The starting design was a 116-residue nanobody that sat against a helical stretch, and the loops flanking it, on an HPr-rel-A system PqqD family protein from Marinobacterium.

Target sequence: MDELRWYLDFSYAEASRRWQDGAVVFHPLSGDTFELNDLADHLLCCLDGQNPQTTESLIGQAAALYVEIEELPRIVGDTLHLLQECQLVRAL

Starting nanobody: QLQLVESGGGLVQAGGSLRLSCTASGSAKSMGWFRQGPGKEREFVAVIIGSDGRPYYVDSVKGRFTISRDNAKNTLYLQMNSLKSEDTAVYYCAAAGRGGKEMDYWGKGTRVTVSS

Backbone model:
Amino acid sequence: MDELRWYLDFSYAEASRRWQDGAVVFHPLSGDTFELNDLADHLLCCLDGQNPQTTESLIGQAAALYVEIEELPRIVGDTLHLLQECQLVRAL
Amino acid sequence: QLQLVESGGGLVQAGGSLRLSCTASGSAKSMGWFRQGPGKEREFVAVIIGSDGRPYYVDSVKGRFTISRDNAKNTLYLQMNSLKSEDTAVYYCAAAGRGGKEMDYWGKGTRVTVSS
Repeated sequence: MDELRWYLDFSYAEASRRWQDGAVVFHPLSGDTFELNDLADHLLCCLDGQNPQTTESLIGQAAALYVEIEELPRIVGDTLHLLQECQLVRAL
Repeated sequence: QLQLVESGGGLVQAGGSLRLSCTASGSAKSMGWFRQGPGKEREFVAVIIGSDGRPYYVDSVKGRFTISRDNAKNTLYLQMNSLKSEDTAVYYCAAAGRGGKEMDYWGKGTRVTVSS
């Protein structure tokens, strides 16, 4: 888990549209469309155009946004794995 | 009403070290360090989530910076080693209150300048 590095193979900024409390992304390679909550949107923004980042780094970057700080590591980890299942993020 | 006071900033040459301190007026659930470089948005540096929590770091400082806290003194520390010019920033202490909604409390910052 701590050794995984997450990255995008597409431009999230170009593929997404954002609301006040969520986002929609159209994956340009798969053709699928996804509705994303605020955490998923935030994590994809953190990864967009960046070198691969660890789960640890992404947990810290989410720390400013969320209600249950003690649960944040679990919630970020769960969200990254869901995004991976949707082919929106990849891991090294 | 939690008040945070940073100290320990200054001018240091690249490769040098600094230790930042942040004293809180009371206990906090999570505490962390953020920084804002010239012309940049504030960015995450390091955080301890929860009173017994594990530290988390942005990848660019991992291995060089160490965050720690002394709960008896309500004090958070950031040991910064192998400093680089890109570490130049105002460093802010932040804390999440008992509600844990986000970092609700912020210090005024302490300036760190790394010269080459």

All structures and binding effects described here came from computation rather than experiment. Residues are numbered sequentially along each chain, not by an antibody scheme.

Binder Y56 lay across target E56, I59 and P73, and binder I49 also met P73. Along the target helix, the binder's F44 covered G60 and Q61, its F34 and M103 met A64, and its E102 leaned on L65. Salt bridges joined binder K29, D59 and K62 to target E70, R5 and E56, respectively. Binder D59 also hydrogen-bonded to target T54, the backbone of binder Y57 to target E56, and the backbone of binder K101 to that of target Y66 and V67. Each mutant was built on, and compared with, the best design so far, called the template.

## Mutant 1: position 56

Y56→M lowered predicted affinity. The tyrosine had spanned target E56, I59 and P73, whereas the mutant could not be placed reliably on the target. A flexible thioether may have been a poor substitute for a broad, rigid ring. The starting design remained the template.

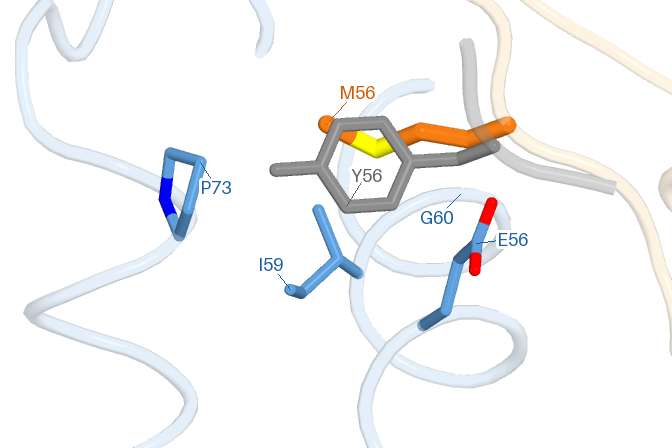
Y56→M beside target E56, I59, G60 and P73, with the old side chain in gray, the new one in orange and target residues in blue. The close-ups each come from a single predicted structure, whose polar contacts are dashed; some don't hold up in repeat predictions, and the text doesn't count them.

## Mutant 2: positions 49 and 56

With I49→V + Y56→K, predicted affinity was much lower, and neither was kept. Both original side chains had rested on target P73, and no dependable binding mode emerged without them. Shortening one and charging the other plausibly undermined a shared nonpolar patch, though their effects could not be separated.

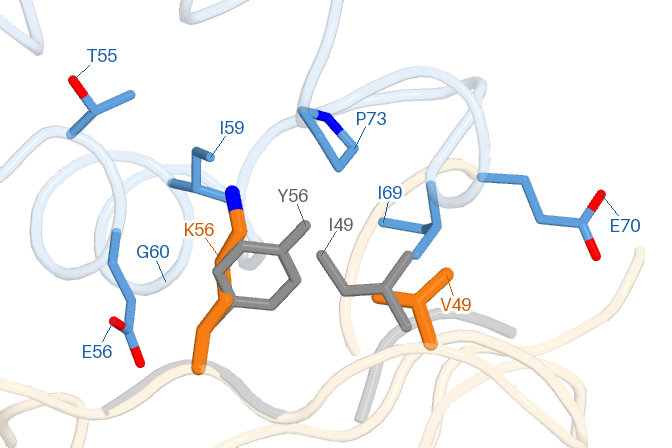
I49→V + Y56→K laid onto the earlier design's pose, near target E56, I59, E70 and P73.

## Mutant 3: positions 30 and 101

The modelled interface deteriorated sharply with S30→W + K101→I, and the pair was dropped. Binder S30 had made no persistent contact, while K101 had paired its backbone with target Y66 and V67. The mutant's placement was uncertain, so the bulky indole, the branched isoleucine or both could have been responsible.

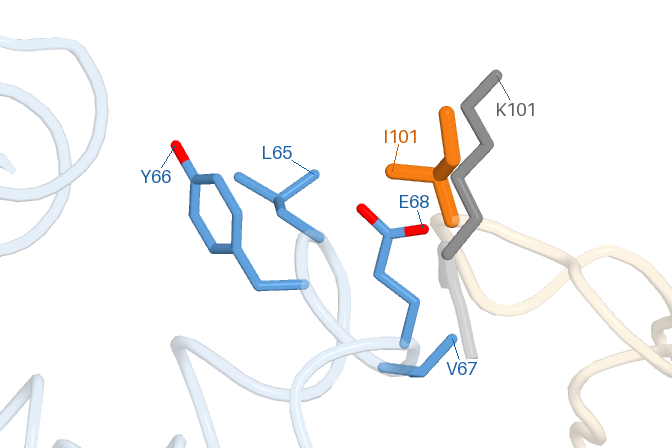
K101→I with target L65, Y66, V67 and E68.

## Mutant 4: position 101

K101→L gave lower predicted affinity, leaving the template unchanged. Leucine could in principle have made the same backbone hydrogen bonds to target Y66 and V67, yet the complex was poorly defined. That suggested the lysine side chain mattered too, perhaps because its charge suited this acidic target loop.

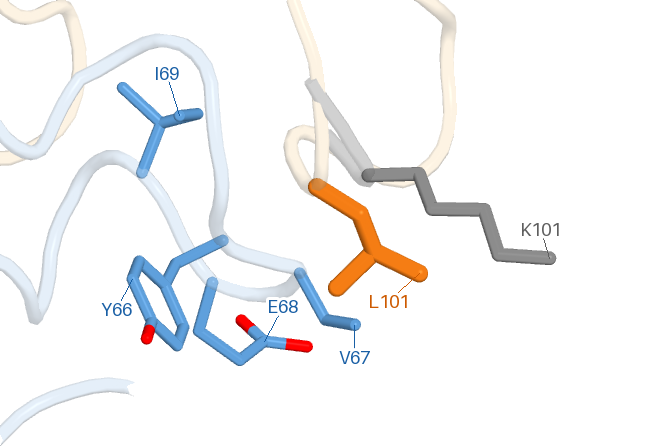
K101→L superimposed on the earlier design's pose, with target Y66, V67, E68 and I69.

## Mutant 5: position 102

E102→G improved the modelled interface and became part of the template. The glutamate had leaned on target L65; glycine only brushed the stretch from A64 to V67. Removing a negative charge near an acidic surface, or freeing the binder's backbone, may have been worth more than the lost packing.

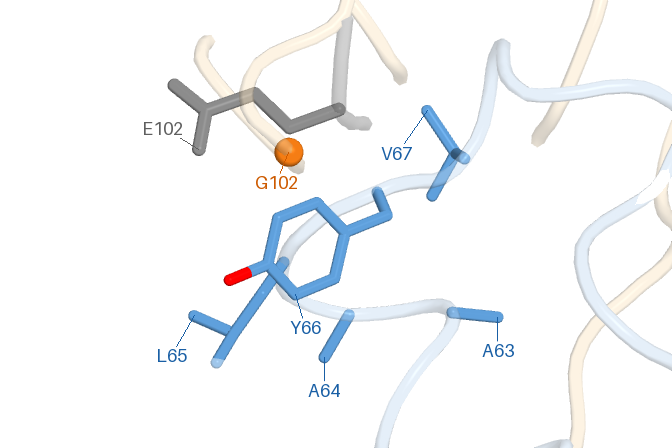
E102→G alongside target A63 through V67.

## Mutant 6: positions 49 and 100

Predicted affinity was higher with I49→L + G100→N, and both were carried forward. In this template binder I49 only grazed target A63, whereas leucine settled against P73. Binder G100 had skimmed target Y66, V67 and E68, and asparagine retained just a light touch on E68. The leucine contact offered the more obvious explanation, but neither substitution was tested alone.

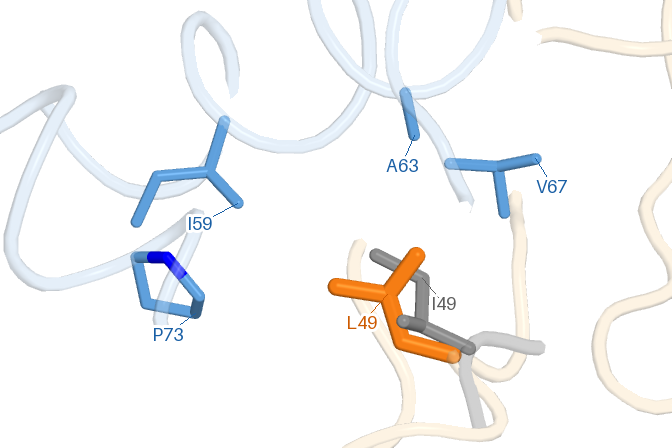
I49→L among target I59, A63, V67 and P73.

## Mutant 7: position 56

Y56→I made predicted affinity far lower and was discarded. The ring's contacts with target E56, I59 and P73 gave way to a complex with no trustworthy arrangement. As with methionine, hydrophobic character alone seemed insufficient, pointing to a need for tyrosine's shape or reach.

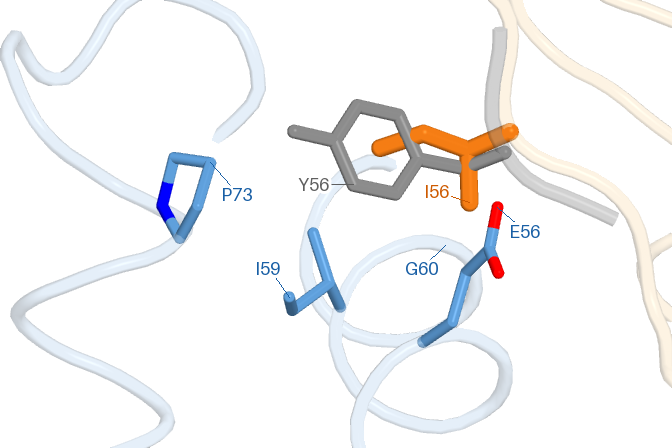
Y56→I facing target E56, I59, G60 and P73.

## Mutant 8: position 56

Under Y56→R, the modelled interface deteriorated greatly. Arginine still lay along target E56 and I59 but missed P73. It formed a salt bridge with target E56, as did binder R54, while binder K62 lost its own. The new charge pairing apparently could not replace an aromatic face against proline, and the template kept its tyrosine.

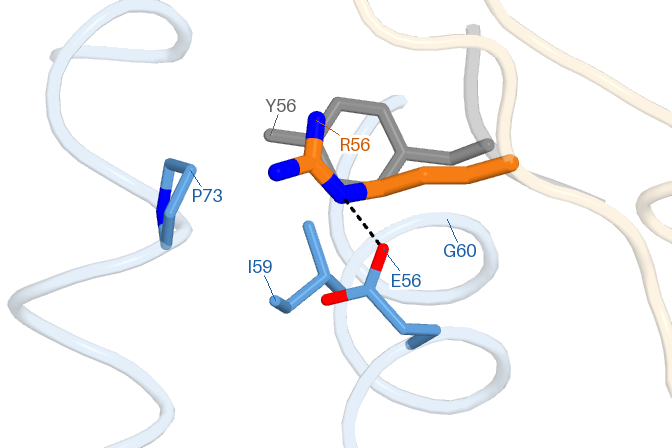
Y56→R with target E56, I59, G60 and P73.

## Mutant 9: positions 98 and 102

R98→P + G102→E lowered predicted affinity and was not adopted. Binder position 98 had no lasting target contact before or after, and the restored glutamate returned to target L65. The result agreed with the earlier preference for glycine, although proline might also have constrained the loop unfavorably.

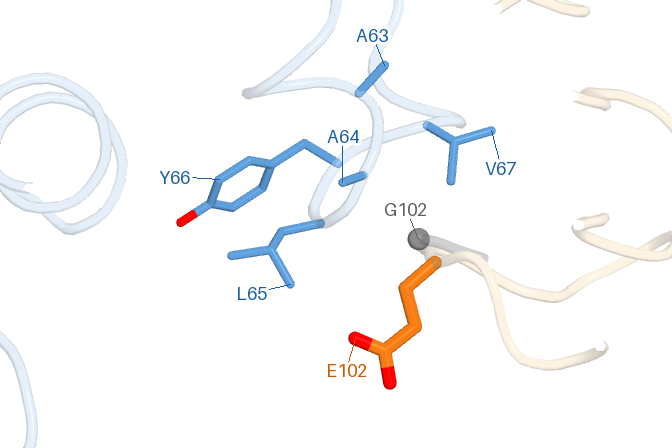
G102→E next to target A63 through V67.

## Mutant 10: position 49

Predicted affinity was much lower after L49→Q, so leucine stayed. Glutamine rested on target A63 instead of P73, and binder Y56 also left P73, picking up G60. Elsewhere, binder K101 gained a salt bridge to target D38, binder M103 settled on A64, and binder K62 lost a bridge to target E3. A polar amide here seemed to disturb the seating around the proline, beyond what the added contacts could offset.

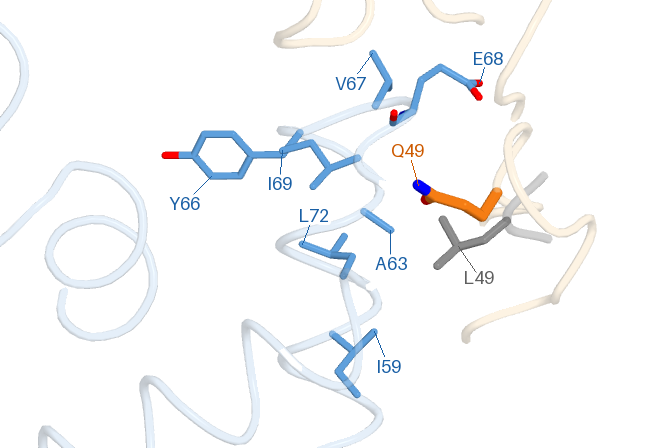
L49→Q amid target I59, A63, V67, I69 and L72.

## Mutant 11: position 103

M103→F raised predicted affinity, giving a new template. Methionine had been making a backbone hydrogen bond with target A64; phenylalanine instead pressed against both A64 and V67. Binder K101 also gained a backbone hydrogen bond to target V67 and contact with E68. The ring probably covered this small nonpolar patch more fully and helped seat the neighboring loop.

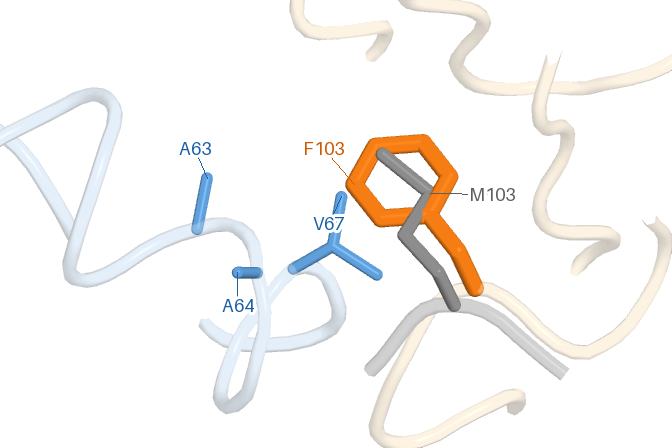
M103→F by target A63, A64 and V67.

## Mutant 12: positions 30 and 52

With S30→L + D52→V, the modelled interface deteriorated severely, and the template stood. Binder S30 had only skimmed target V67, as D52 had P73, and the mutant found no well-defined orientation. Such faint original contacts did not explain so large a loss.

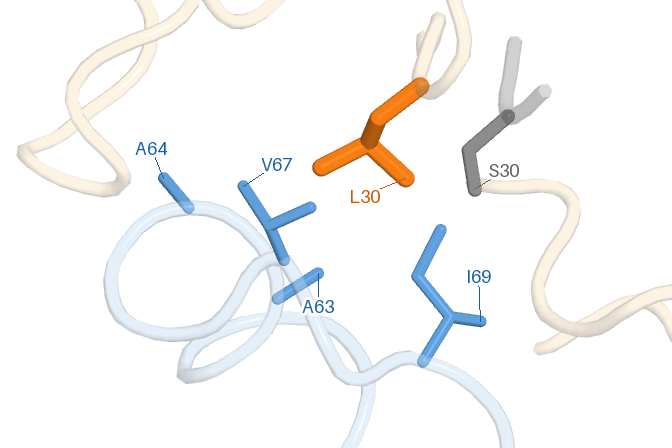
S30→L near target A63, A64, V67 and I69.

## Mutant 13: position 52

D52→K left predicted affinity far lower and was rejected. The aspartate's glancing contact with target P73 disappeared, lysine found no stable partner, and binder K101 lost its backbone bond to target V67. The aspartate may have acted indirectly, by shaping its own loop. Extra positive charge was evidently no general remedy for this acidic target.

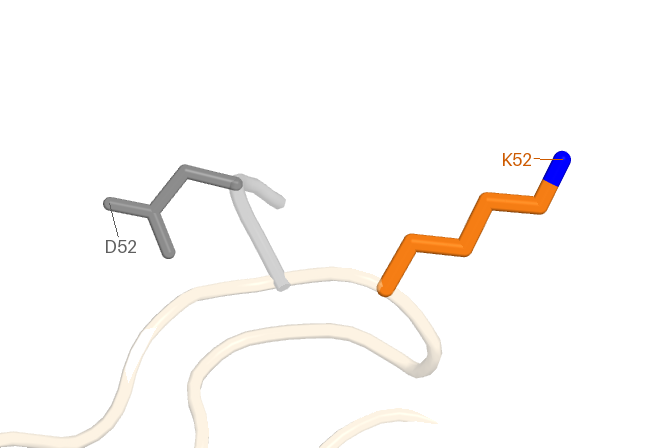
D52→K with the old binder laid onto the new pose and no target residue close enough to draw.

## Mutant 14: position 101

K101→V caused a large deterioration in the modelled interface, and lysine was retained. Valine preserved the backbone bond to target V67 but leaned on Y66 rather than E68. Farther away, target E56 lost its hydrogen bond from binder Y57 and its contact with binder K62. Together with the leucine result, this suggested that a long, positive side chain suited the region around E68 better than a hydrophobic one.

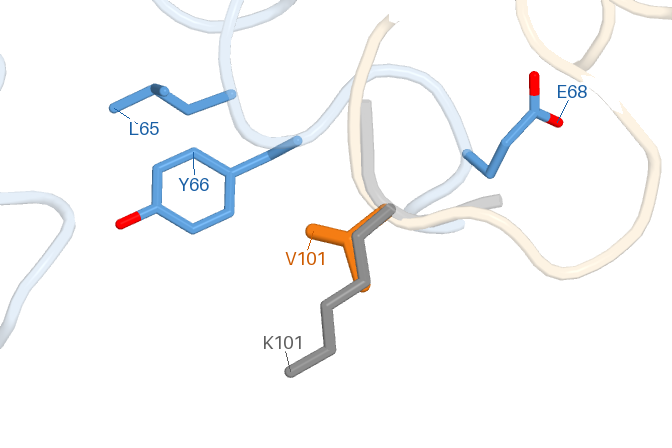
K101→V beside target L65, Y66 and E68.

## Mutant 15: positions 52 and 56

For D52→Y + Y56→M, predicted affinity was much lower, and neither entered the template. The new tyrosine lost aspartate's light touch on target P73, while methionine still reached E56, I59 and P73. Binder F103 gained a backbone bond to target A64, and binder K62 no longer lay against E56. These modest shifts explained little, although replacing either residue alone had already been costly.

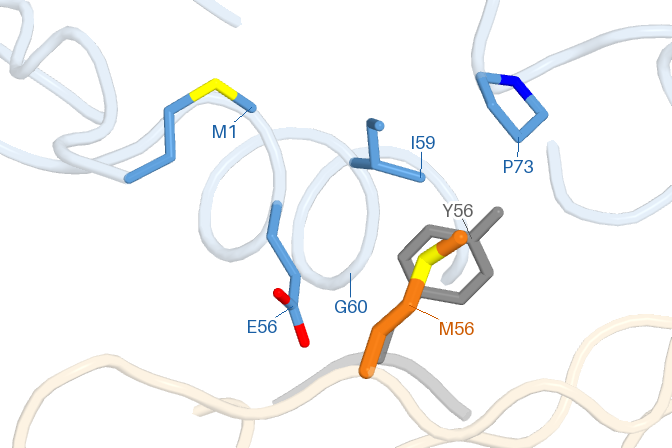
Y56→M with target M1, E56, I59, G60 and P73.

## Mutant 16: position 29

K29→S lowered predicted affinity and was not kept. Lysine had formed a salt bridge with target E70, whereas the short, neutral serine made no consistent contact. Loss of that charge pair was the simplest explanation.

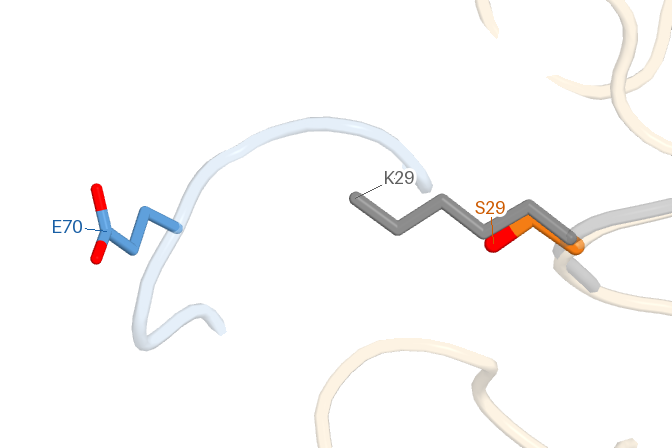
K29→S opposite target E70.

## The resulting design

The best design was mutant 11, carrying I49→L + G100→N + E102→G + M103→F. Its predicted affinity was far higher than that of the starting nanobody, although confidence in its modelled interface was moderate.

Final sequence: QLQLVESGGGLVQAGGSLRLSCTASGSAKSMGWFRQGPGKEREFVAVILGSDGRPYYVDSVKGRFTISRDNAKNTLYLQMNSLKSEDTAVYYCAAAGRGNKGFDYWGKGTRVTVSS

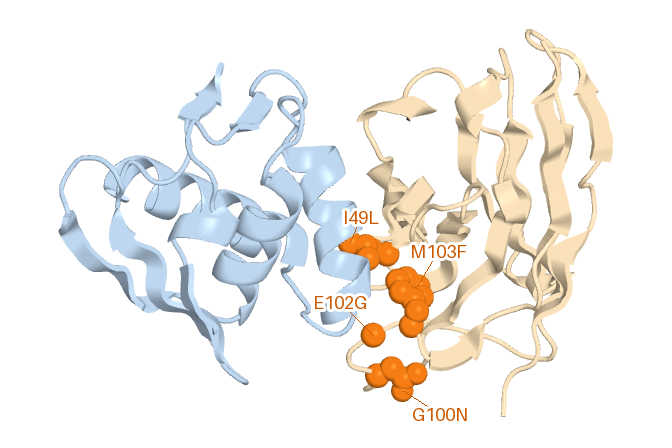
The whole final complex, with the target in pale blue, the binder in pale orange and side chains that differ from the start as orange spheres.

## What this target wanted

The predictions favored a nonpolar center, with binder Y56 spread over target E56, I59 and P73 and binder L49 joining it at the proline. They preferred phenylalanine to methionine at binder position 103, against target A64 and V67, and glycine to glutamate at 102. Binder F34 and F44 covered more of the helix, and D59 held target R5 and T54, but these positions were never varied.

Around that center, the models favored lysines facing target glutamates: binder K29 at E70 and K101 at E68, with the latter's backbone bonded to V67. Binder Y57 and K62 engaged target E56, and S51 met E70, though none was tested directly. Aspartate was preferred at binder position 52 despite its scant contact.

The predictions argued against aliphatic, sulfur-containing or basic replacements for binder Y56, a polar amide at 49, hydrophobic residues at 101, and removal of K29 or D52. New salt bridges did not rescue predicted affinity in mutants that gave up their packing against target P73.